Minibinder recognition of a PemK/MazF family toxin

The target is a type II toxin-antitoxin system PemK/MazF family toxin from Gimesia.

Target sequence: MTMQRSDVILVEIPFIGAQGSKVRPALVLQNDVLNSQLNETIIAEITSNTRQRSRSNNVLIELTTPAGSASGLLTDSLVRCNRLHTISQSDIQRVIGSLSADLMQQVEQALKNALDM

Starting minibinder: SKKKEKIEKLEEKLYDMLEDIIVLLHKATKPLSFNDPELKKLVKKASKKDKKKVKKLIKEGYKGGKKMSEKQERKLIKALLKIADEQFEREVQ

Here is the predicted structure of the unmutated complex.
């Protein structure tokens, strides 16, 4: 399966749920040179729980915007930029959409905020 | 505290159930049923009005086959999210 940075994917994420892993939406963060060279990639978790939308480590995706509707998500969601995983590319089940350049700029700022950069 | 920890576990559980349903819709291996355990757990304490709305959305969504349109999926998830939000708010208060 071919995916790239800014794709919204369904991927098996370890240590979610009582059984140790579950399939969840996530955002691909790793740059595409590394995506093409390595068997792994770096993702941020996505959640439908928008209660923490004001935190600087989160990015809100609103389906009422054209950028949000292109994400493939079924509800307003947060990209959780402090919830980072390195996962095997073979654990990616599907690409369901992607984020716009504007949303990816917000993700970049949220990553800097989460990592104190 | 033990109370804050219980609230966080409830929040995680409710939204984890919603996420399971969202993944089932994306995979579309079979039509979602109102009687599916994932759905029953989420709507257990919902009002009769909200349960009826969810049943209607499921029935209407699958009239055309085994996969809902994306618009129908969003309507269903919006109704389920409202249920999850209201259950969380009741338990926190």
């Amino acid at each position: 399966m071919t995916m790239q940075r800014s794709d919204v994917i369904l991927v098996e994420i370890p240590f979610i749920g009582a059984q140790g892993s579950k399939v969840r939406p996530a955002l691909v963060l790793q740059n595409d040179v590394l995506n093409s060279q390595l068997n792994e990639t770096i993702i941020a978790e996505i959640t439908s729980n928008t209660r923490q939308r004001s935190r600087s480590n989160n990015v809100l995706i609103e389906l009422t915007t054209p950028a949000g509707s292109a994400s493939g998500l079924l509800t307003d969601s947060l990209v959780r930029c402090n919830r980072l995983h390195t996962i095997s590319q073979s654990d990616i089940q599907r690409v369901i959409g992607s984020l716009s350049a504007d949303l990816m700029q917000q993700v970049e700022q949220a990553l800097k905020n989460a990592l104190d950069m | 505290s033990k109370k804050k920890e219980k609230i966080e576990k409830l929040e995680e559980k409710l939204y984890d159930m919603l996420e399971d349903i969202i993944v089932l819709l994306h995979k579309a291996t079979k039509p979602l049923s109102f009687n599916d355990p994932e759905l029953k757990k989420l709507v257990k304490k919902a009002s009769k009005k909200d349960k009826k709305k969810v049943k209607k959305l499921i029935k209407e969504g699958y009239k055309g086959g085994k996969k809902m349109s994306e618009k129908q999926e969003r309507k269903l998830i919006k109704a389920l999210l409202k249920i999850a939000d209201e259950q969380f708010e009741r338990e926190v208060q």

All structures and binding outcomes described here come from computed predictions, not measurements.

Round 1. With leucine in place of the binder's Lys27 and glutamate in place of Asp85, affinity for the target will probably increase. On helix 1, Lys27 hydrogen-bonds to target Gln93, whereas leucine lies lightly against target Leu10, Gln93 and Arg94. On helix 4, position 85 gives up its salt bridge to target Arg51. Those polar links appear dispensable, though the contacts do not explain the gain. Both edits enter the working design.

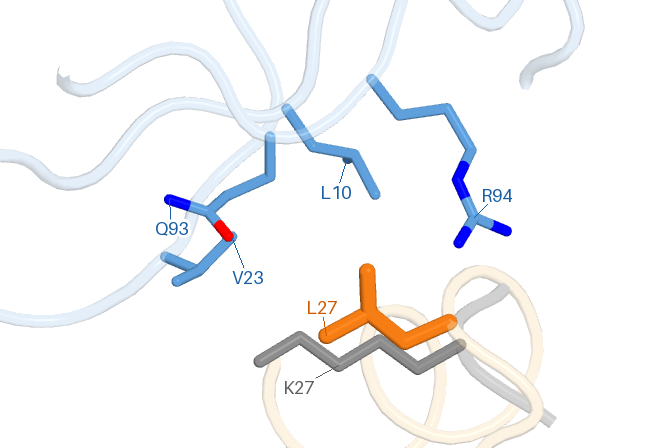
Leucine in place of Lys27 near target Leu10, Gln93 and Arg94, with the old side chain gray, the new one orange and target residues blue. These views use one predicted model apiece and draw its polar contacts as dashes; the discussion ignores those that don't recur across predictions.

Round 2. Once valine is put in place of the binder's Ile22 and methionine in place of Phe88, the predicted interaction is essentially preserved. Valine, a carbon smaller, still rests on target Leu74. Methionine only grazes target Arg51, where phenylalanine packs, so that ring seems to contribute little. Neither edit is kept.

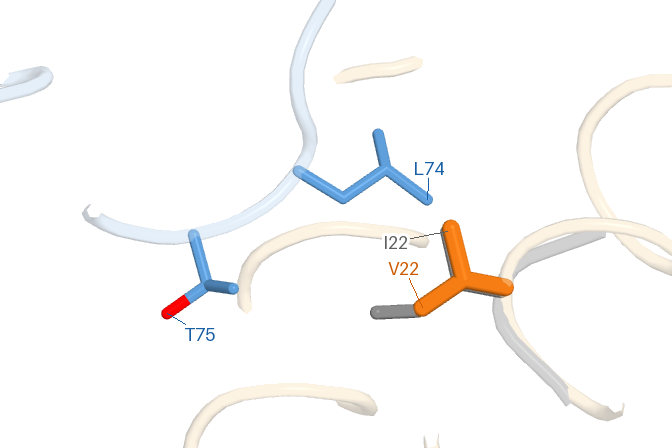
Valine in place of Ile22, with target Leu74 and Thr75.

Round 3. Modelled binding with tyrosine in place of the binder's Val23 is severely impaired. The valine sits against the target's own Val23. Tyrosine reaches instead to target Leu10, Pro25 and Leu74, while binder His26 loses its packing on target Leu10 and Ile96, and binder Leu25 leaves target Leu74. The ring probably crowds a site suited to a small side chain. Valine stays.

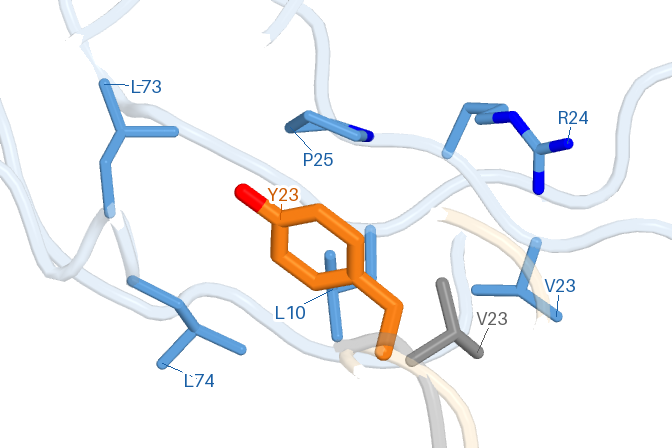
Tyrosine in place of Val23, among target Leu10, Val23, Pro25 and Leu74.

Round 4. The variant with lysine in place of the binder's His26 is predicted to bind about as strongly as the working design. Lysine's hydrocarbon stem covers target Leu10, Leu74 and Ile96, as histidine does, and the main-chain hydrogen bond to target Arg94 persists. An added bond to the backbone of target Gly72 brings no evident benefit. Histidine is retained.

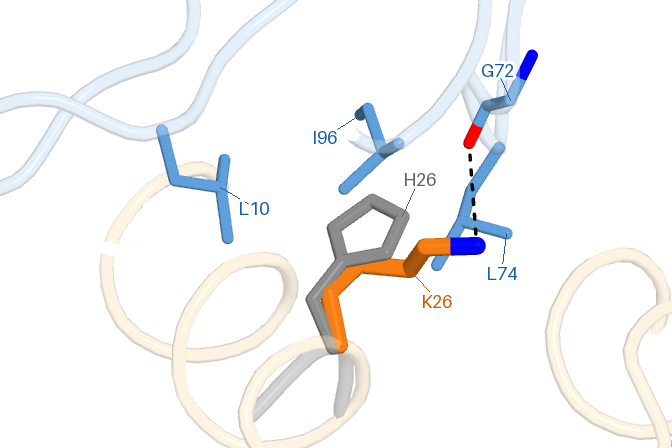
Lysine in place of His26, with target Leu10, Gly72, Leu74 and Ile96.

Round 5. With tyrosines in place of both Val23 and His26 in the binder, affinity will probably fall sharply. Tyr26 reproduces the histidine's contacts, but Tyr23 again abandons target Val23, this time for target Leu10, Arg24 and Pro25. Since Tyr23 alone is so costly in round 3, it could account for this loss too. Both edits are dropped.

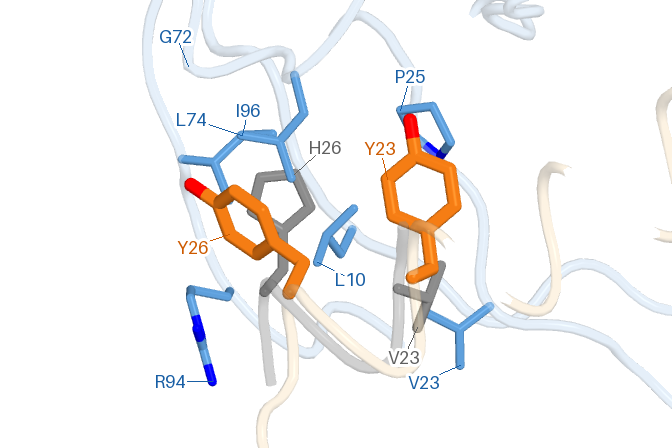
Tyrosines in place of Val23 and His26, with target Leu10, Val23, Pro25 and Ile96.

Round 6. Once tryptophan stands in place of the binder's Glu73 and serine in place of Ile77, the computed interaction is badly undermined. Both helix 4 positions still touch target Leu74, but serine lacks isoleucine's contact with target Thr75. Lost nonpolar cover may be responsible, or tryptophan's bulk; the pair cannot be separated. The working design is unchanged.

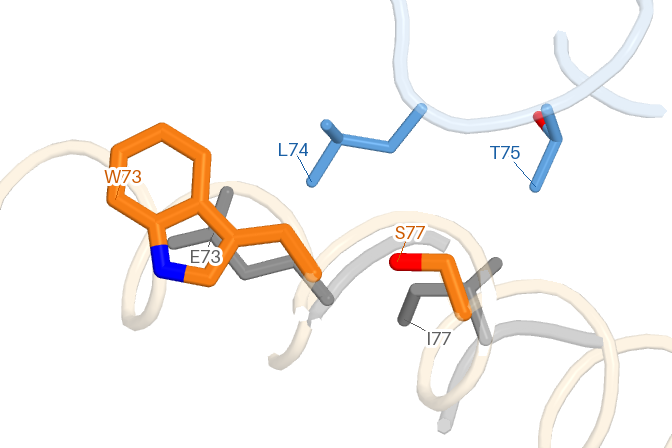
Tryptophan in place of Glu73 and serine in place of Ile77, by target Leu74 and Thr75.

Round 7. Predicted binding with leucine in place of the binder's Glu19 is preserved. Glutamate packs on target Arg24 and hydrogen-bonds to the side chain and backbone of target Ser48. Leucine forfeits those bonds but lies against target Arg24 and Pro25, so nonpolar contact apparently compensates. Glutamate remains.

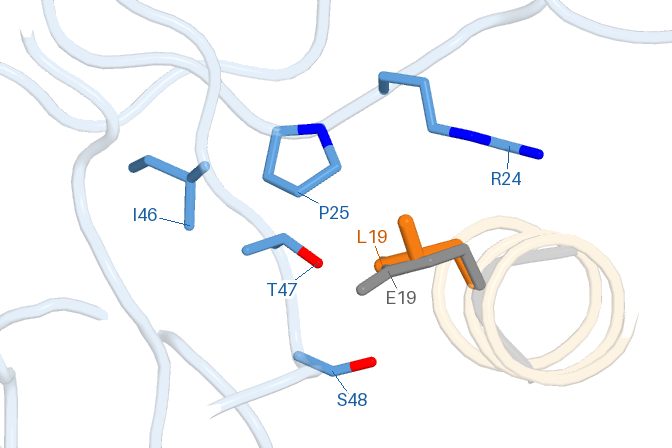
Leucine in place of Glu19, near target Arg24, Pro25 and Ser48.

Round 8. The variant with isoleucine in place of the binder's Glu70 is expected to bind more strongly than the working design. From helix 4, glutamate merely skims the target loop around Gly72. Isoleucine settles onto target Gly72 and Leu74, and binder Arg74 gains packing on target Ser69. A branched hydrocarbon plausibly suits this nonpolar patch better than a carboxylate, which is costly to shield from water. The edit is carried forward.

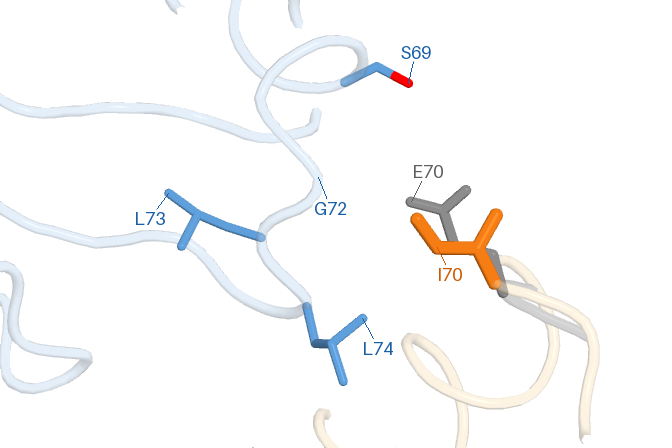
Isoleucine in place of Glu70, with target Ser69, Gly72, Leu73 and Leu74.

Round 9. With isoleucine in place of the binder's Tyr15 and valine in place of Leu27, affinity will probably stay put. Isoleucine matches tyrosine's packing on target Ser48 and Asn49, suggesting that an aromatic ring is unnecessary there. The shorter valine only brushes target Leu10, against which leucine rests in the working design. Neither edit is adopted.

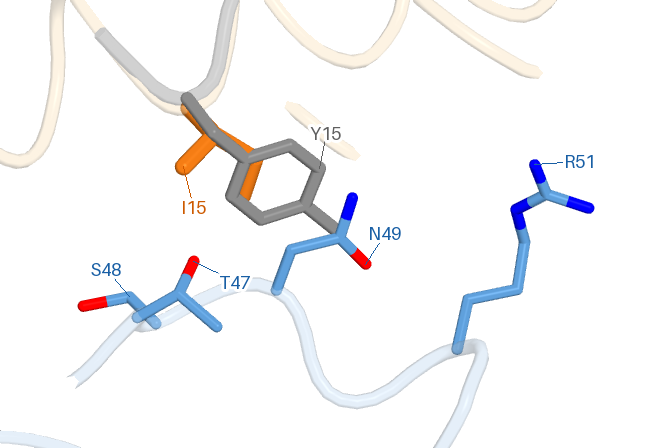
Isoleucine in place of Tyr15, near target Ser48, Asn49 and Arg51.

Round 10. Once phenylalanine is put in place of the binder's Leu27 and valine in place of Ile77, the modelled interaction holds steady. Phenylalanine spreads beyond target Leu10 to target Val23, Gln93 and Arg94, and valine keeps isoleucine's contacts with target Leu74 and Thr75. The broader footprint yields no net gain, and the working design stands.

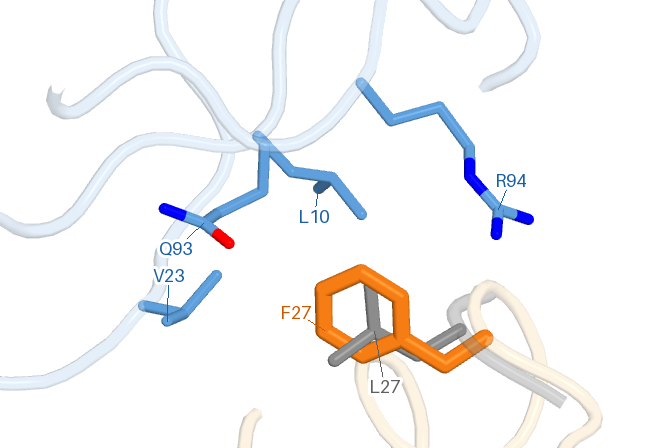
Phenylalanine in place of Leu27, among target Leu10, Val23, Gln93 and Arg94.

Round 11. Computed binding with tryptophan in place of the binder's Leu18 and tyrosine in place of Leu27 is greatly impaired. Tyrosine leaves target Leu10 to pack on and hydrogen-bond to target Gln93. Tryptophan, like the leucine before it, hardly reaches target Ser48. Because phenylalanine seems tolerated at 27, ring size there is an unlikely cause; the hydroxyl, or tryptophan disturbing the binder's own packing, may be involved. Both edits are discarded.

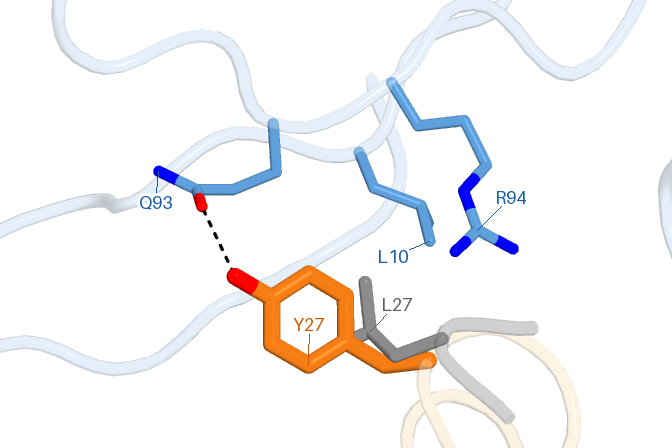
Tyrosine in place of Leu27, with target Leu10, Gln93 and Arg94.

Round 12. The variant with phenylalanine in place of the binder's Leu25 and glutamine in place of Glu73 is predicted to bind less strongly than the working design. Both positions still meet target Leu74, yet binder Ile70 loses its packing on target Gly72, and binder Arg74 on target Ser69. One or both edits may nudge helix 4 off that loop. Neither is kept.

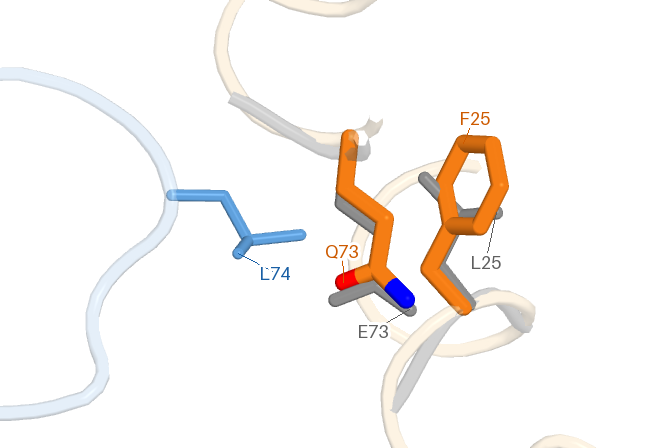
Phenylalanine in place of Leu25 and glutamine in place of Glu73, beside target Leu74.

Round 13. With methionine in place of the binder's Arg74, affinity will probably decrease. Arginine packs on target Leu63, Ser69 and Leu74 and hydrogen-bonds to target Ser69 and the backbone of target Leu73. Methionine keeps only the contacts with target Leu63 and Leu74, and binder Ile22 and Ile70 lose their packing as well. The guanidinium group appears to fasten the loop and position its neighbours. Arginine stays.

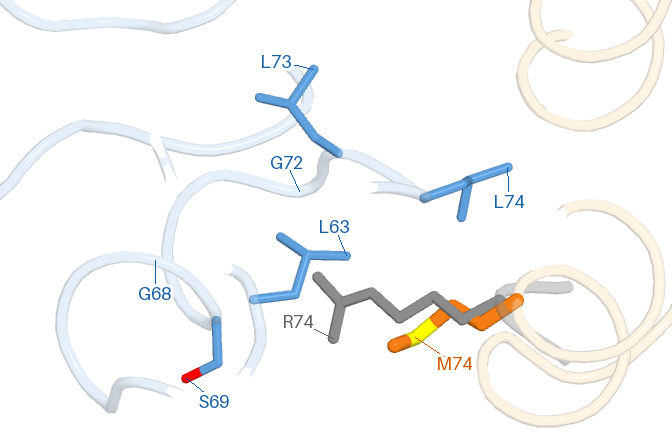
Methionine in place of Arg74, with target Leu63, Ser69, Leu73 and Leu74.

Round 14. Once proline stands in place of the binder's Glu19 and tyrosine in place of His26, the predicted interaction is heavily undermined. Tyrosine keeps histidine's contacts and adds bonds to the backbone of target Gly72 and Leu74. Proline loses the bonds to target Ser48 and scarcely meets target Arg24, while binder Asp16 loses its main-chain bond to that arginine. Leucine manages without the Ser48 bonds in round 7, so proline distorting helix 1 is a likelier explanation, although tyrosine is never tested alone. Both edits are dropped.

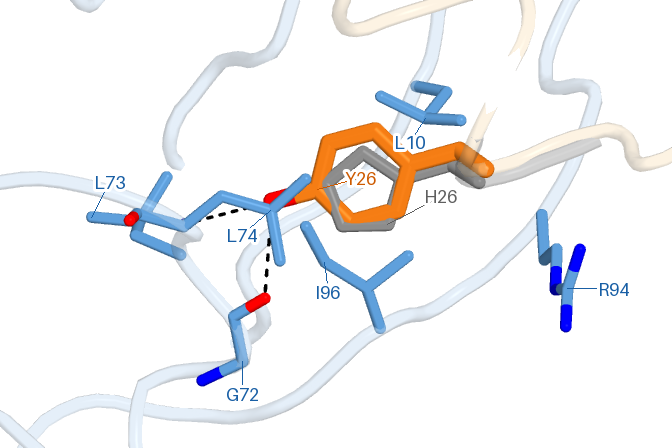
Tyrosine in place of His26, with target Leu10, Gly72, Leu74 and Ile96.

Round 15. Modelled binding with glutamate in place of the binder's Asp16 and valine in place of Ile77 is preserved. Glutamate keeps the main-chain bond to target Arg24 but loses aspartate's salt bridges to target Lys22 and Arg24. Binder Asp20 pairs with both, which may cushion the loss. Valine again covers target Leu74 and Thr75. Neither edit is carried forward.

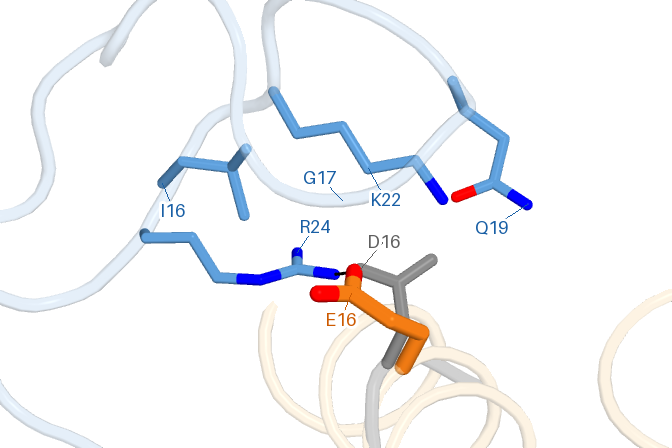
Glutamate in place of Asp16, near target Lys22 and Arg24.

Round 16. The binder variant with threonine in place of Tyr15, glutamine in place of Asp16, and histidines in place of Leu18 and Arg74 is expected to bind far less strongly than the working design. No reliable bound arrangement emerges, so new contacts cannot be described. The original residues engage target Ser48 and Asn49, Lys22 and Arg24, and the Ser69 loop, and disturbing these sites together may be too much. All the edits are discarded.

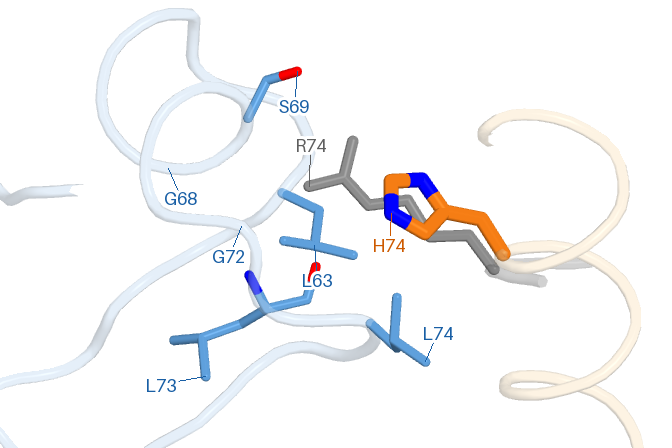
Histidine in place of Arg74, overlaid on the working design's pose, with target Leu63, Ser69 and Leu74.

Round 17. With lysines in place of the binder's Glu8 and Leu81, methionine in place of Glu73 and isoleucine in place of Phe88, affinity will probably increase. On helix 4, Leu81 only grazes target Thr75, whereas lysine hydrogen-bonds to it and to the backbone of target Ser48 and Asp76; an amino group suits such oxygen atoms. Methionine offers target Leu74 a nonpolar partner. Position 88 draws back from target Arg51, and position 8 has no lasting contact before or after. Lys81 and Met73 are plausible contributors, but neither is isolated. All four edits join the working design.

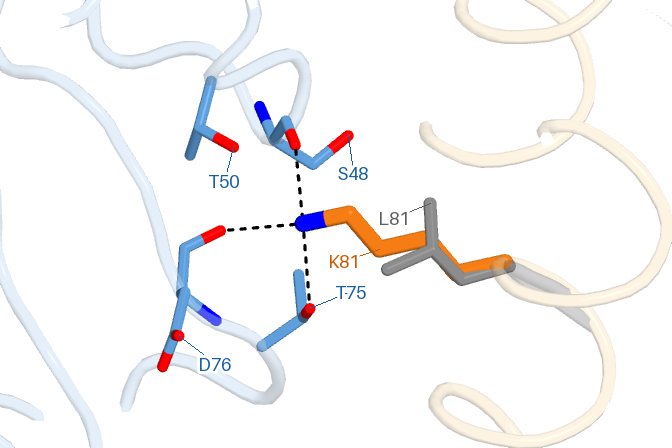
Lysine in place of Leu81, with target Ser48, Thr75 and Asp76.

Round 18. Once arginine is put in place of the binder's Lys81, the computed interaction is much the same. Arginine keeps the bonds to the backbone of target Ser48 and Asp76 and trades target Thr75 as sole side-chain partner for both Thr50 and Thr75. Either long, basic hydrogen-bond donor appears to serve. Lysine is retained.

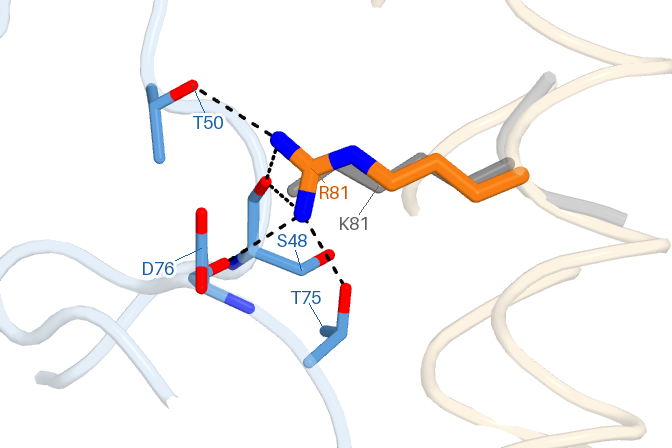
Arginine in place of Lys81, with target Ser48, Thr50, Thr75 and Asp76.

The best design overall is that of round 17, with Lys8, Leu27, Ile70, Met73, Lys81, Glu85 and Ile88 as its changes from the start. It is predicted to bind far more strongly than the starting design, through a confidently modelled interface.

Final minibinder: SKKKEKIKKLEEKLYDMLEDIIVLLHLATKPLSFNDPELKKLVKKASKKDKKKVKKLIKEGYKGGKKMSIKQMRKLIKALKKIAEEQIEREVQ

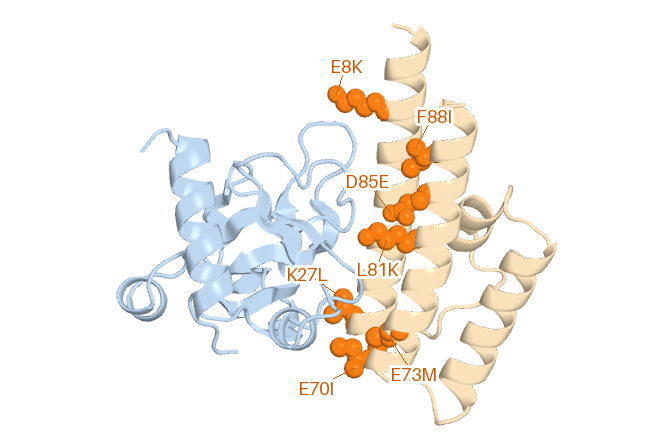
The whole final complex, with the target pale blue, the binder pale orange and side chains that differ from the start as orange spheres.

The predictions favor nonpolar cover around target Leu74, supplied by binder positions 22, 25, 70, 73 and 77, with the clearest evidence for isoleucine at 70. They favor arginine at binder position 74 to hydrogen-bond with the target's Ser69 loop, and lysine or arginine at 81 toward target Ser48, Thr75 and Asp76. Along helix 1, they support a small valine at 23, histidine or lysine at 26 over target Leu10 and Ile96, and a nonpolar residue at 27. Binder Asp16 and Asp20 complement target Lys22 and Arg24, though the salt bridges from 16 appear expendable, and positions 15, 19 and 88 allow some latitude.

The predictions weigh most directly against tyrosine at binder position 23 and methionine at 74. Proline at 19, serine at 77, phenylalanine at 25, tyrosine at 27 and tryptophan at 18 or 73 also merit caution, though each is seen only alongside another edit.